Designing a minibinder against an AbiEi antitoxin

The target, an AbiEi antitoxin and transcriptional regulator from a Patescibacteria type IV toxin-antitoxin system: MKYLNLRKLIEGNVFGVLDVVKLFPDEKPEAIRTQLYRLAKRGHIFPIKRGLYCFGKNKIDEFELAGKLYSPSYISLETALNFYGVIPDVPIAVRSVTPITTKKIETDLGDYYYLKIDRKLFFGFSQTPFAIAHKEKALLDYFYLRKVRKVTPEARLQLTDWDWKRYYEYAAVFPGWVRQIKLQ

The starting minibinder, 68 residues long: MFEELGQILKSIRLGLSNMKRKMLMKAKSEEDKKAIEEFYDEEINPLLNPIQENIKAKREAEKREGLQ

Predicted complex (target, then binder):
Amino acid sequence: MKYLNLRKLIEGNVFGVLDVVKLFPDEKPEAIRTQLYRLAKRGHIFPIKRGLYCFGKNKIDEFELAGKLYSPSYISLETALNFYGVIPDVPIAVRSVTPITTKKIETDLGDYYYLKIDRKLFFGFSQTPFAIAHKEKALLDYFYLRKVRKVTPEARLQLTDWDWKRYYEYAAVFPGWVRQIKLQ
Amino acid sequence: MFEELGQILKSIRLGLSNMKRKMLMKAKSEEDKKAIEEFYDEEINPLLNPIQENIKAKREAEKREGLQ
């Protein structure tokens, strides 16, 4: 495995050993681990944590990193809501959901929280450029996981360009008390 | 003290990255997207990274001297 082939095939800046294994199926995983270790010693890639690397230390994006630190997961809740402008408050941590186990991962680049959600509710997100819920799904995840029963004016929700068809299609999978929350 | 400064820097970095992502979503051309990315890679992150390293070094010095 040559550095140039690795760089051509990996999309983005952050990648794990498993990402490389999938891209080089003819190579043994242990050989891939050894080659990545050598590339890191030579300064071609940089370790973030065990099994996780980047091409540029100055280019690490927190949303890209979130999906690589703990998988499967997608960014949702307050983080996704702020990203889309649905709420004004910037979260102090990256908030994601996962079908596996609730987890907190602390890094030099920030804190990452993953809340467990029922596997049947693990949907409504895009994978590129990073794993993030659509804004309508992020709000439903928020209501469900934060146990929000009623929206008050203090929430300051901004539903600009809201896809109501998508919202109600997603909501149909949630418990009734989530579907009944009035947005207006 | 330096633990708190580290948390503040993490929050600032996340906020600046969120601004970058919003600007990229609104960008209408590949030239504009490239300019936005280059600004963050060449101006913002190189300013923040030395501050982060300095805070880390001072936190480590506090631990060696019994300071928290």
């Amino acid at each position: 495995m040559k550095y140039l082939n690795l760089r051509k095939l990996i999309e983005g800046n952050v990648f794990g050993v498993l990402d490389v294994v999938k891209l080089f199926p003819d190579e043994k995983p242990e050989a891939i681990r050894t080659q990545l270790y050598r590339l890191a010693k030579r300064g071609h890639i940089f370790p973030i944590k065990r099994g996780l690397y980047c091409f540029g230390k100055n280019k690490i994006d927190e949303f890209e990193l979130a999906g690589k630190l703990y998988s499967p997961s997608y960014i949702s809740l307050e983080t996704a809501l702020n990203f889309y402008g649905v709420i004004p408050d910037v979260p102090i941590a990256v908030r994601s959901v996962t079908p596996i186990t609730t987890k907190k991962i602390e890094t030099d680049l920030g804190d990452y929280y993953y809340l467990k959600i029922d596997r049947k509710l693990f949907f409504g997100f895009s994978q590129t450029p990073f794993a993030i819920a659509h804004k309508e799904k992020a709000l439903l995840d928020y209501f469900y996981l934060r146990k929000v029963r009623k929206v008050t004016p203090e929430a300051r929700l901004q539903l600009t360009d809201w896809d109501w068809k998508r919202y109600y299609e997603y909501a149909a999978v949630f418990p009734g008390w989530v579907r009944q929350i009035k947005l207006q | 003290m330096f633990e708190e400064l580290g948390q503040i820097l993490k929050s600032i970095r996340l906020g600046l990255s969120n601004m970058k992502r919003k600007m990229l979503m609104k960008a209408k051309s590949e030239e504009d997207k490239k300019a936005i990315e280059e600004f963050y890679d060449e101006e913002i992150n190189p300013l923040l990274n030395p501050i982060q390293e300095n805070i880390k070094a001072k936190r480590e010095a506090e631990k060696r001297e019994g300071l928290q």

The target site combines helix residues (Glu62, Phe63, Asn82, Phe83), strand residues (Val94, Thr107, Gly110, Asp111) and loops (Lys57 through Lys59, Asp61, Val90 through Ala93, Asp108, Leu109). All structures and binding outcomes here are computed, and none has been checked by experiment. Each step mutates the parent, meaning the best design so far, and is compared with it.

Step 1. Problem: The starting binder has no reliable placement on the target, so its contacts are unknown. What follows from mutating Gln7 to Tyr in its first helix? Solution: Predicted binding is essentially unchanged, and the parent stays. The aromatic ring leaves the placement just as unresolved.

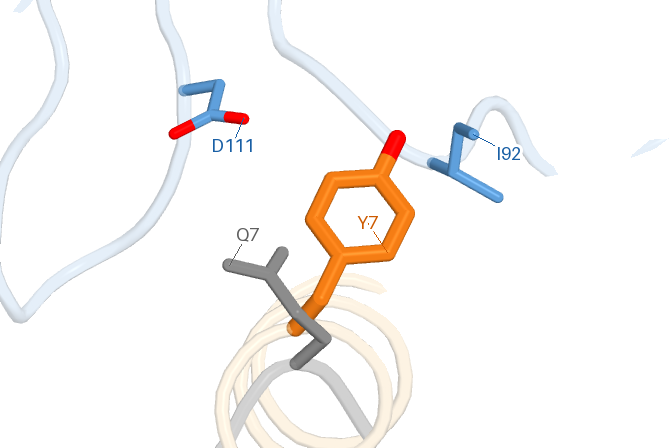
Binder Gln7 (gray) to Tyr (orange), with target Ile92 and Asp111 in blue. Dashes in these pictures mark polar contacts in a single prediction; the text counts only contacts that most of the models share.

Step 2. Problem: Binder Arg21, also in helix 1, likewise has no assignable partners. How does Arg21 to Val fare? Solution: Predicted binding is reduced, and Arg21 stays. There is still no dependable complex to explain why, though valine's branched side chain generally suits helices less well.

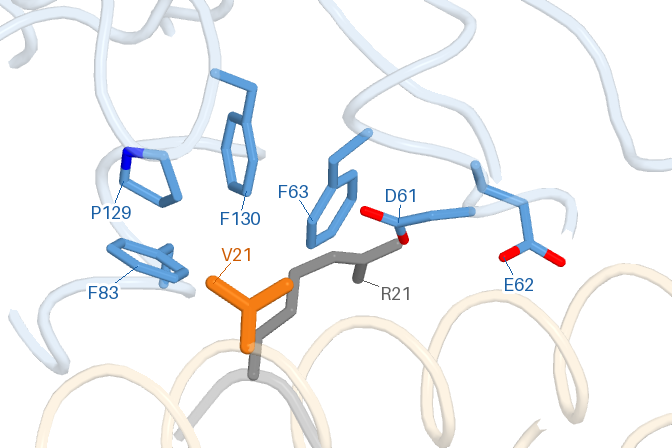
Arg21 to Val, with target Asp61, Glu62, Phe63 and Phe83.

Step 3. Problem: With its contacts still undefined, the binder takes Gly15 to Glu in helix 1 and Asp41 to Glu in helix 2. What happens? Solution: Predicted binding is improved, and both mutations carry forward. The binder now has a defined placement: Glu15 grazes target Val90, while Glu41 rests against target Asn58 and Lys59, forming a salt bridge with the lysine. Replacing glycine may steady helix 1, and the longer acid may reach Lys59 more easily, but their contributions cannot be separated.

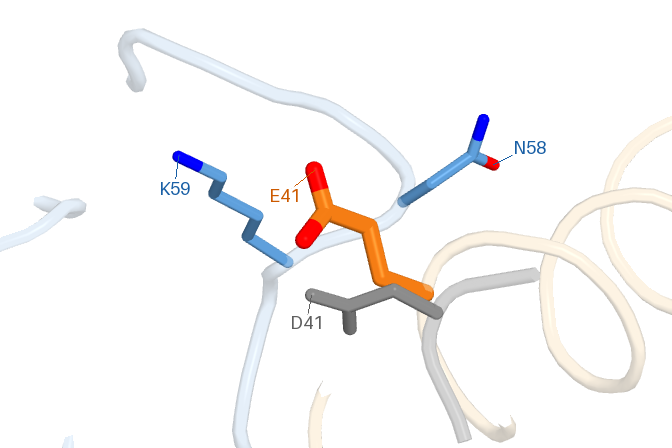
Asp41 to Glu, with target Asn58 and Lys59.

Step 4. Problem: In helix 1, binder Ser17 hydrogen-bonds to target Glu62. What does Ser17 to Ala do? Solution: It reduces predicted binding and is dropped. The binder's position becomes uncertain. Alanine favors helices but has no hydroxyl, which suggests that the hydrogen bond matters more here.

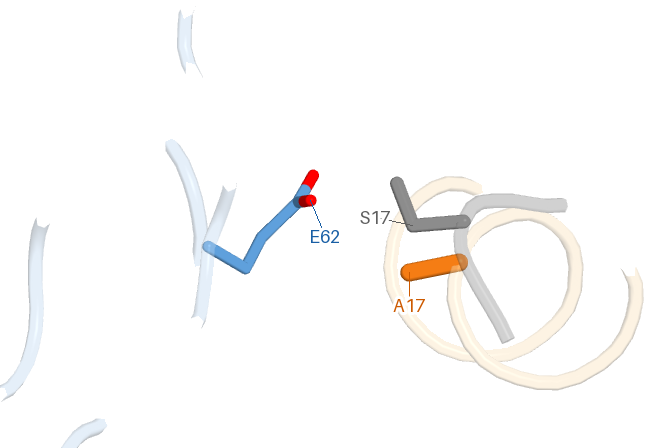
Ser17 to Ala, with target Glu62.

Step 5. Problem: Binder Asn45, in helix 2, lies against target Asn58 and hydrogen-bonds to its backbone. What is the effect of Asn45 to Asp? Solution: The parent stays, as predicted binding is reduced. No trustworthy arrangement emerges. Aspartate has a similar shape but adds charge and lacks the amide's hydrogen-bond donor, which the backbone contact may require.

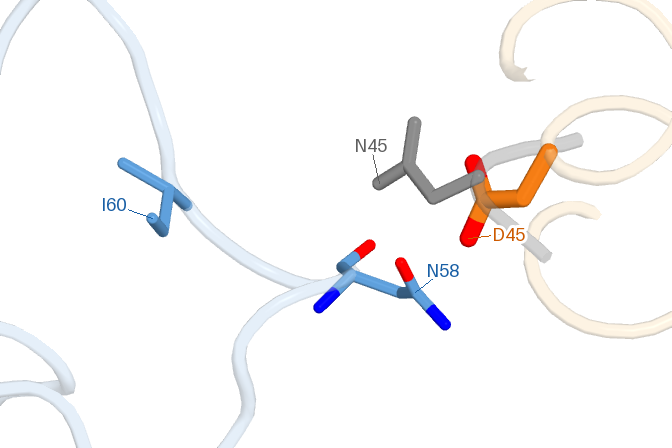
Asn45 to Asp, with target Asn58 and Ile60.

Step 6. Problem: Binder Leu14, in helix 1, nestles against target Glu62, Ala93 and Val94. How does Leu14 to Trp compare? Solution: Predicted binding is reduced, so leucine is retained. The binder can no longer be placed reliably, perhaps because the bulky indole does not fit the space that leucine fills.

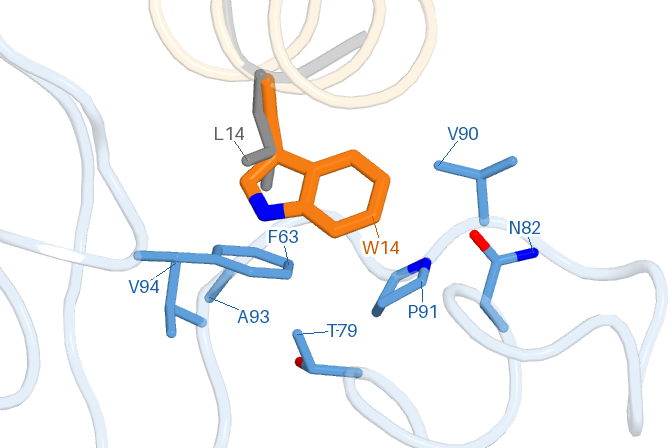
Leu14 to Trp, with target residues including Phe63, Val90, Ala93 and Val94.

Step 7. Problem: Binder Asn18, in helix 1, only brushes target Phe63, Asn82 and Val90. What comes of Asn18 to Gln? Solution: Predicted binding is reduced, and the mutation is discarded. The complex is too uncertain for contacts to be read. Since the amide is preserved, the extra length is a plausible cause.

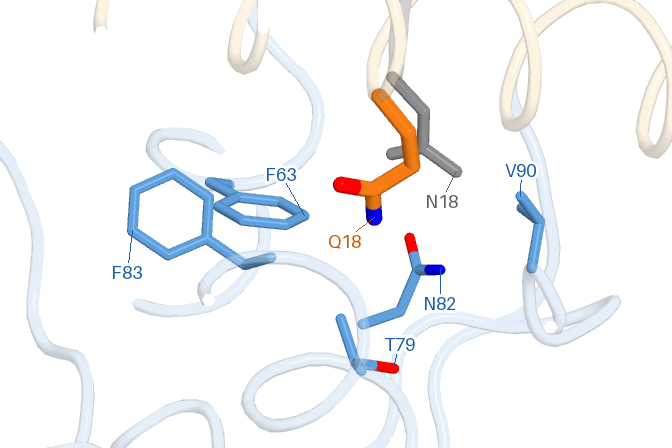
Asn18 to Gln, with target Phe63, Asn82, Phe83 and Val90.

Step 8. Problem: The same binder residue still sits lightly against target Phe63, Asn82 and Val90. What about Asn18 to Ser? Solution: Predicted binding is improved, giving a new parent. Ser18 hydrogen-bonds to target Asn82 and fits against Val90, although binder Met25 loses contact with target Phe83. Serine outperforms asparagine, which outperforms glutamine, suggesting a tight space suited to a small polar group.

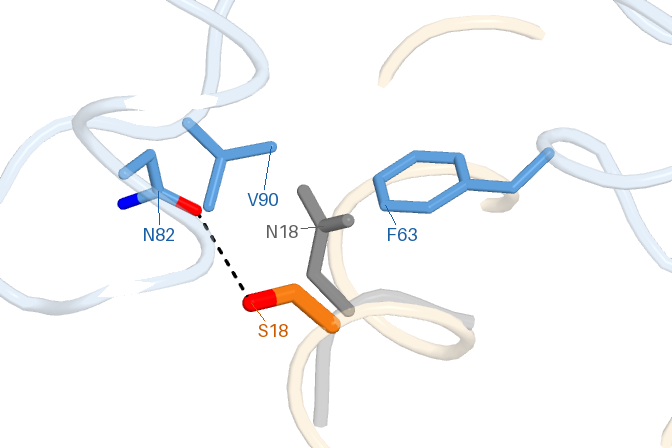
Asn18 to Ser, with target Phe63, Asn82 and Val90.

Step 9. Problem: In helix 2, binder Glu41 contacts target Asn58 and Lys59, and binder Pro46 also touches Asn58. How do Glu41 to Asp and Pro46 to Thr fare together? Solution: They reduce predicted binding, and neither is kept. Thr46 hydrogen-bonds to Asn58, while Asp41 touches only Lys59. Lost packing around Asn58 may outweigh the new bond, but either mutation could be responsible.

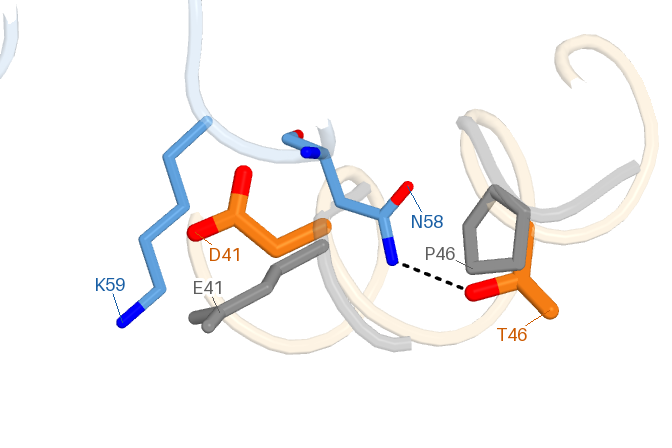
Glu41 to Asp and Pro46 to Thr, with target Asn58 and Lys59.

Step 10. Problem: Binder Lys26, in helix 1, has no lasting target contact, while Gln52, in helix 2, leans on target Asp108 and hydrogen-bonds to its backbone. What do Lys26 to Gln and Gln52 to Leu bring? Solution: Predicted binding is improved, and both join the parent. Gln26 has no regular partner either. Binder Leu52 and Asn49 now meet target Leu109, and binder Arg13 gains a salt bridge with target Glu62. Hydrophobic contact between the leucines may help, though neither mutation is tested alone.

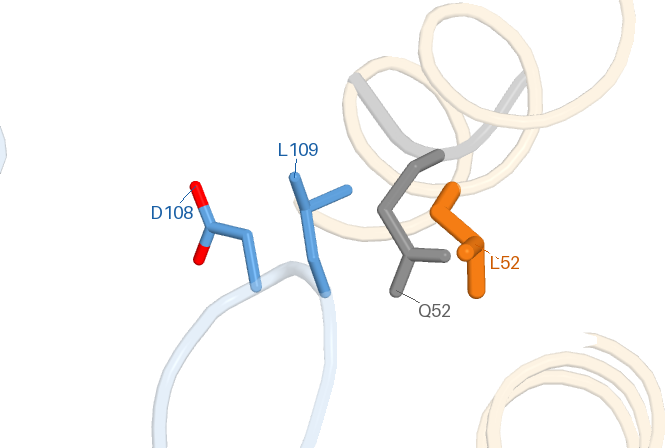
Gln52 to Leu, with target Asp108 and Leu109.

Step 11. Problem: Binder Leu52 rests on target Leu109. What is the result of Leu52 to Glu? Solution: Predicted binding is greatly reduced, and Leu52 stays. Glu52 merely skims target Asp108, and binder Asn49 also parts from Leu109. Unlike leucine or the earlier glutamine, glutamate brings negative charge near Asp108, so repulsion probably compounds the lost packing.

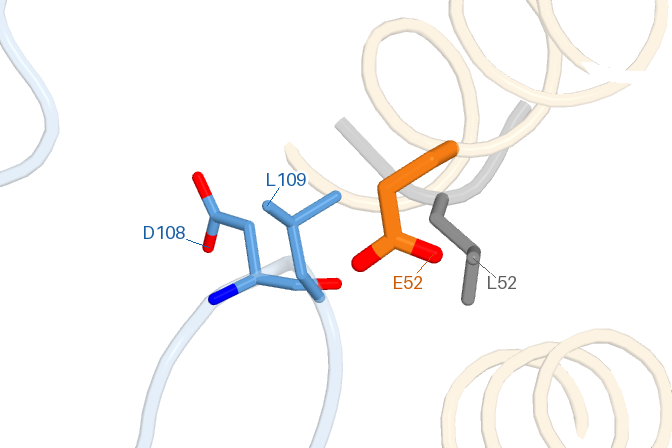
Leu52 to Glu, with target Asp108 and Leu109.

Step 12. Problem: Binder Leu14 now contacts target Glu62, Ile92 and Ala93, and binder Asn45 retains its packing and backbone hydrogen bond at target Asn58. What if Leu14 to Trp is combined with Asn45 to Leu? Solution: Predicted binding is sharply reduced, so both are dropped. No credible placement remains. Tryptophan was already unfavorable in an earlier parent, and leucine's inability to form a side-chain hydrogen bond may add to the cost.

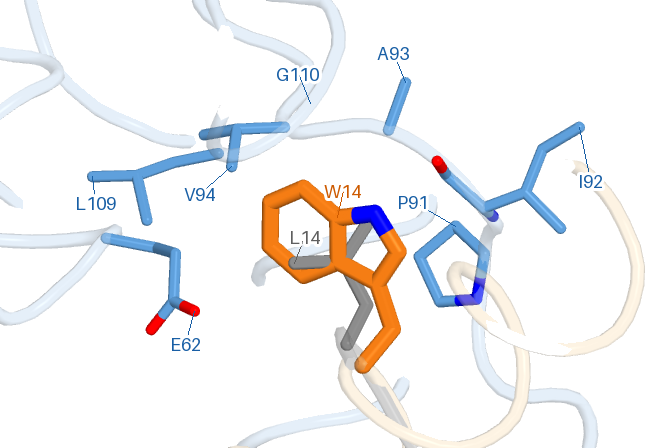
Leu14 to Trp, with target residues including Glu62, Ile92, Ala93 and Val94.

Step 13. Problem: Binder Pro50 lies in helix 2 without any persistent target contact. How does Pro50 to Ala turn out? Solution: Predicted binding is improved, and this design becomes the parent. Ala50 has no consistent partner either. Binder Leu52 shifts from target Leu109 to Asp108, binder Asn49 leaves Leu109, and binder Arg13 loses its salt bridge with target Glu62. These contacts do not explain the gain. Alanine may make the helix more regular by supplying the backbone NH that proline lacks.

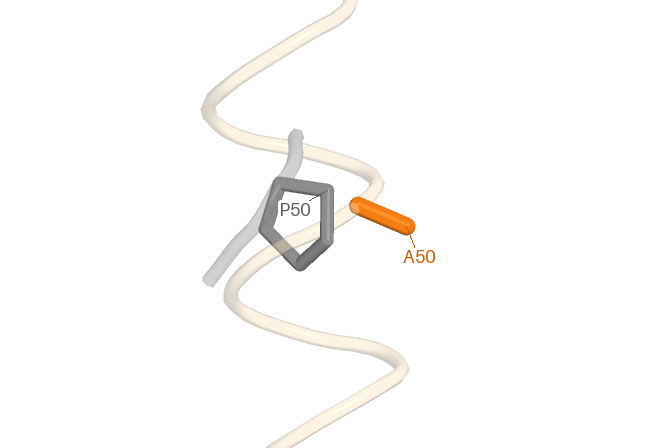
Pro50 to Ala, with no target residue near enough to draw.

Step 14. Problem: In helix 1, binder Arg13 lies against target Leu109, and binder Glu15 against target Val90. What follows from Arg13 to Met with Glu15 to Arg? Solution: The pair greatly reduces predicted binding, and the parent stands. Both new residues keep the old partners, so contacts leave the loss unexplained. Altered charge could matter at either position.

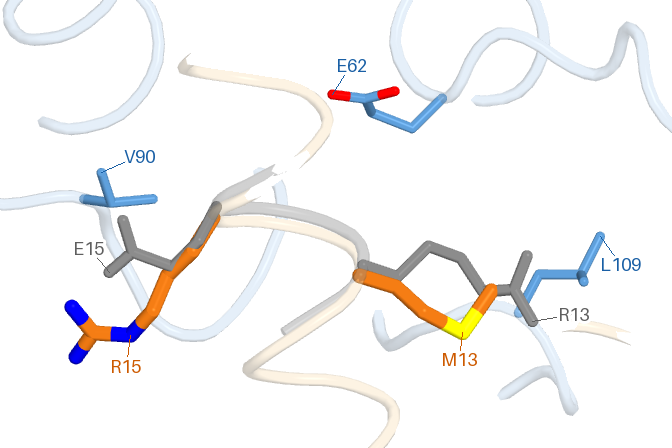
Arg13 to Met and Glu15 to Arg, with target Glu62, Val90 and Leu109.

Step 15. Problem: In helix 1, binder Lys10 forms a salt bridge with target Asp111, hydrogen-bonds to the Thr107 backbone and touches Asp108 and Gly110. Binder Arg21 forms salt bridges with target Asp61 and Glu62 and lies against Phe63 and Phe83. What do Lys10 to Gln and Arg21 to His do? Solution: Predicted binding is reduced, and neither is adopted. Gln10 touches target Gly110 and Asp111, hydrogen-bonding to the latter's backbone. His21 hydrogen-bonds to target Asp61 and contacts it, Phe63, Phe83 and Phe130. Elsewhere, binder Arg13 regains its bridge to target Glu62, binder Leu14 trades target Ile92 for Val94, and binder Ser18 loses target Asn82 and Val90. The new contacts probably fail to repay the salt bridges lost at positions 10 and 21, though each mutation's share is unknown.

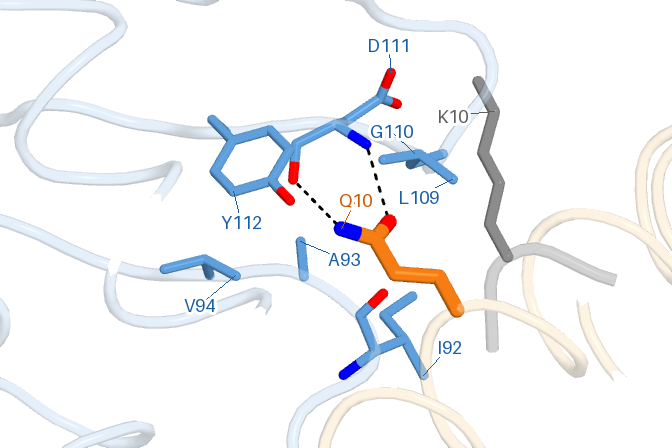
Lys10 to Gln, with target residues including Leu109, Gly110 and Asp111.

The best design comes from step 13, with predicted binding greatly improved over the start. It carries Gly15 to Glu, Asn18 to Ser, Lys26 to Gln, Asp41 to Glu, Pro50 to Ala and Gln52 to Leu, and its interface is modelled with confidence.

Its sequence: MFEELGQILKSIRLELSSMKRKMLMQAKSEEDKKAIEEFYEEEINPLLNAILENIKAKREAEKREGLQ

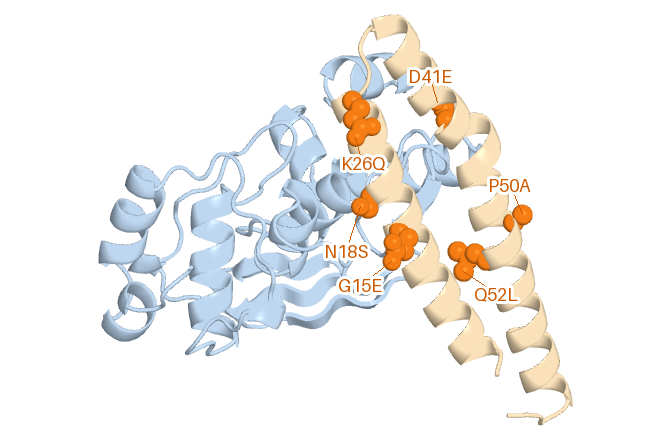
The final complex, with the target pale blue, the binder pale orange and side chains that differ from the start as orange spheres.

For this target, the predictions favor an interface shared between two binder helices. On helix 1, they favor long, positive side chains facing the target's acids: Lys10 at Asp111, and Arg21 at Asp61 and Glu62. Between these sit a medium-sized hydrophobic residue, Leu14, and the small hydroxyl-bearing Ser17 and Ser18, which hydrogen-bond to target Glu62 and Asn82 respectively. Binder Arg13 and Glu15 are best retained, although their replacements are tested only together.

On helix 2, binder Glu41, Asn45, Pro46 and Asn49 engage the target loop from Lys57 through Lys59, with an amide preferred at position 45. Binder Leu52 and Lys56 meet target Asp108, the lysine through a salt bridge, and alanine is preferred to proline at position 50. The predictions argue against extra bulk at binder positions 14 and 18, removing the hydroxyl at 17, placing acids at 45 or 52, and giving up the positive charges at 10 and 21 together.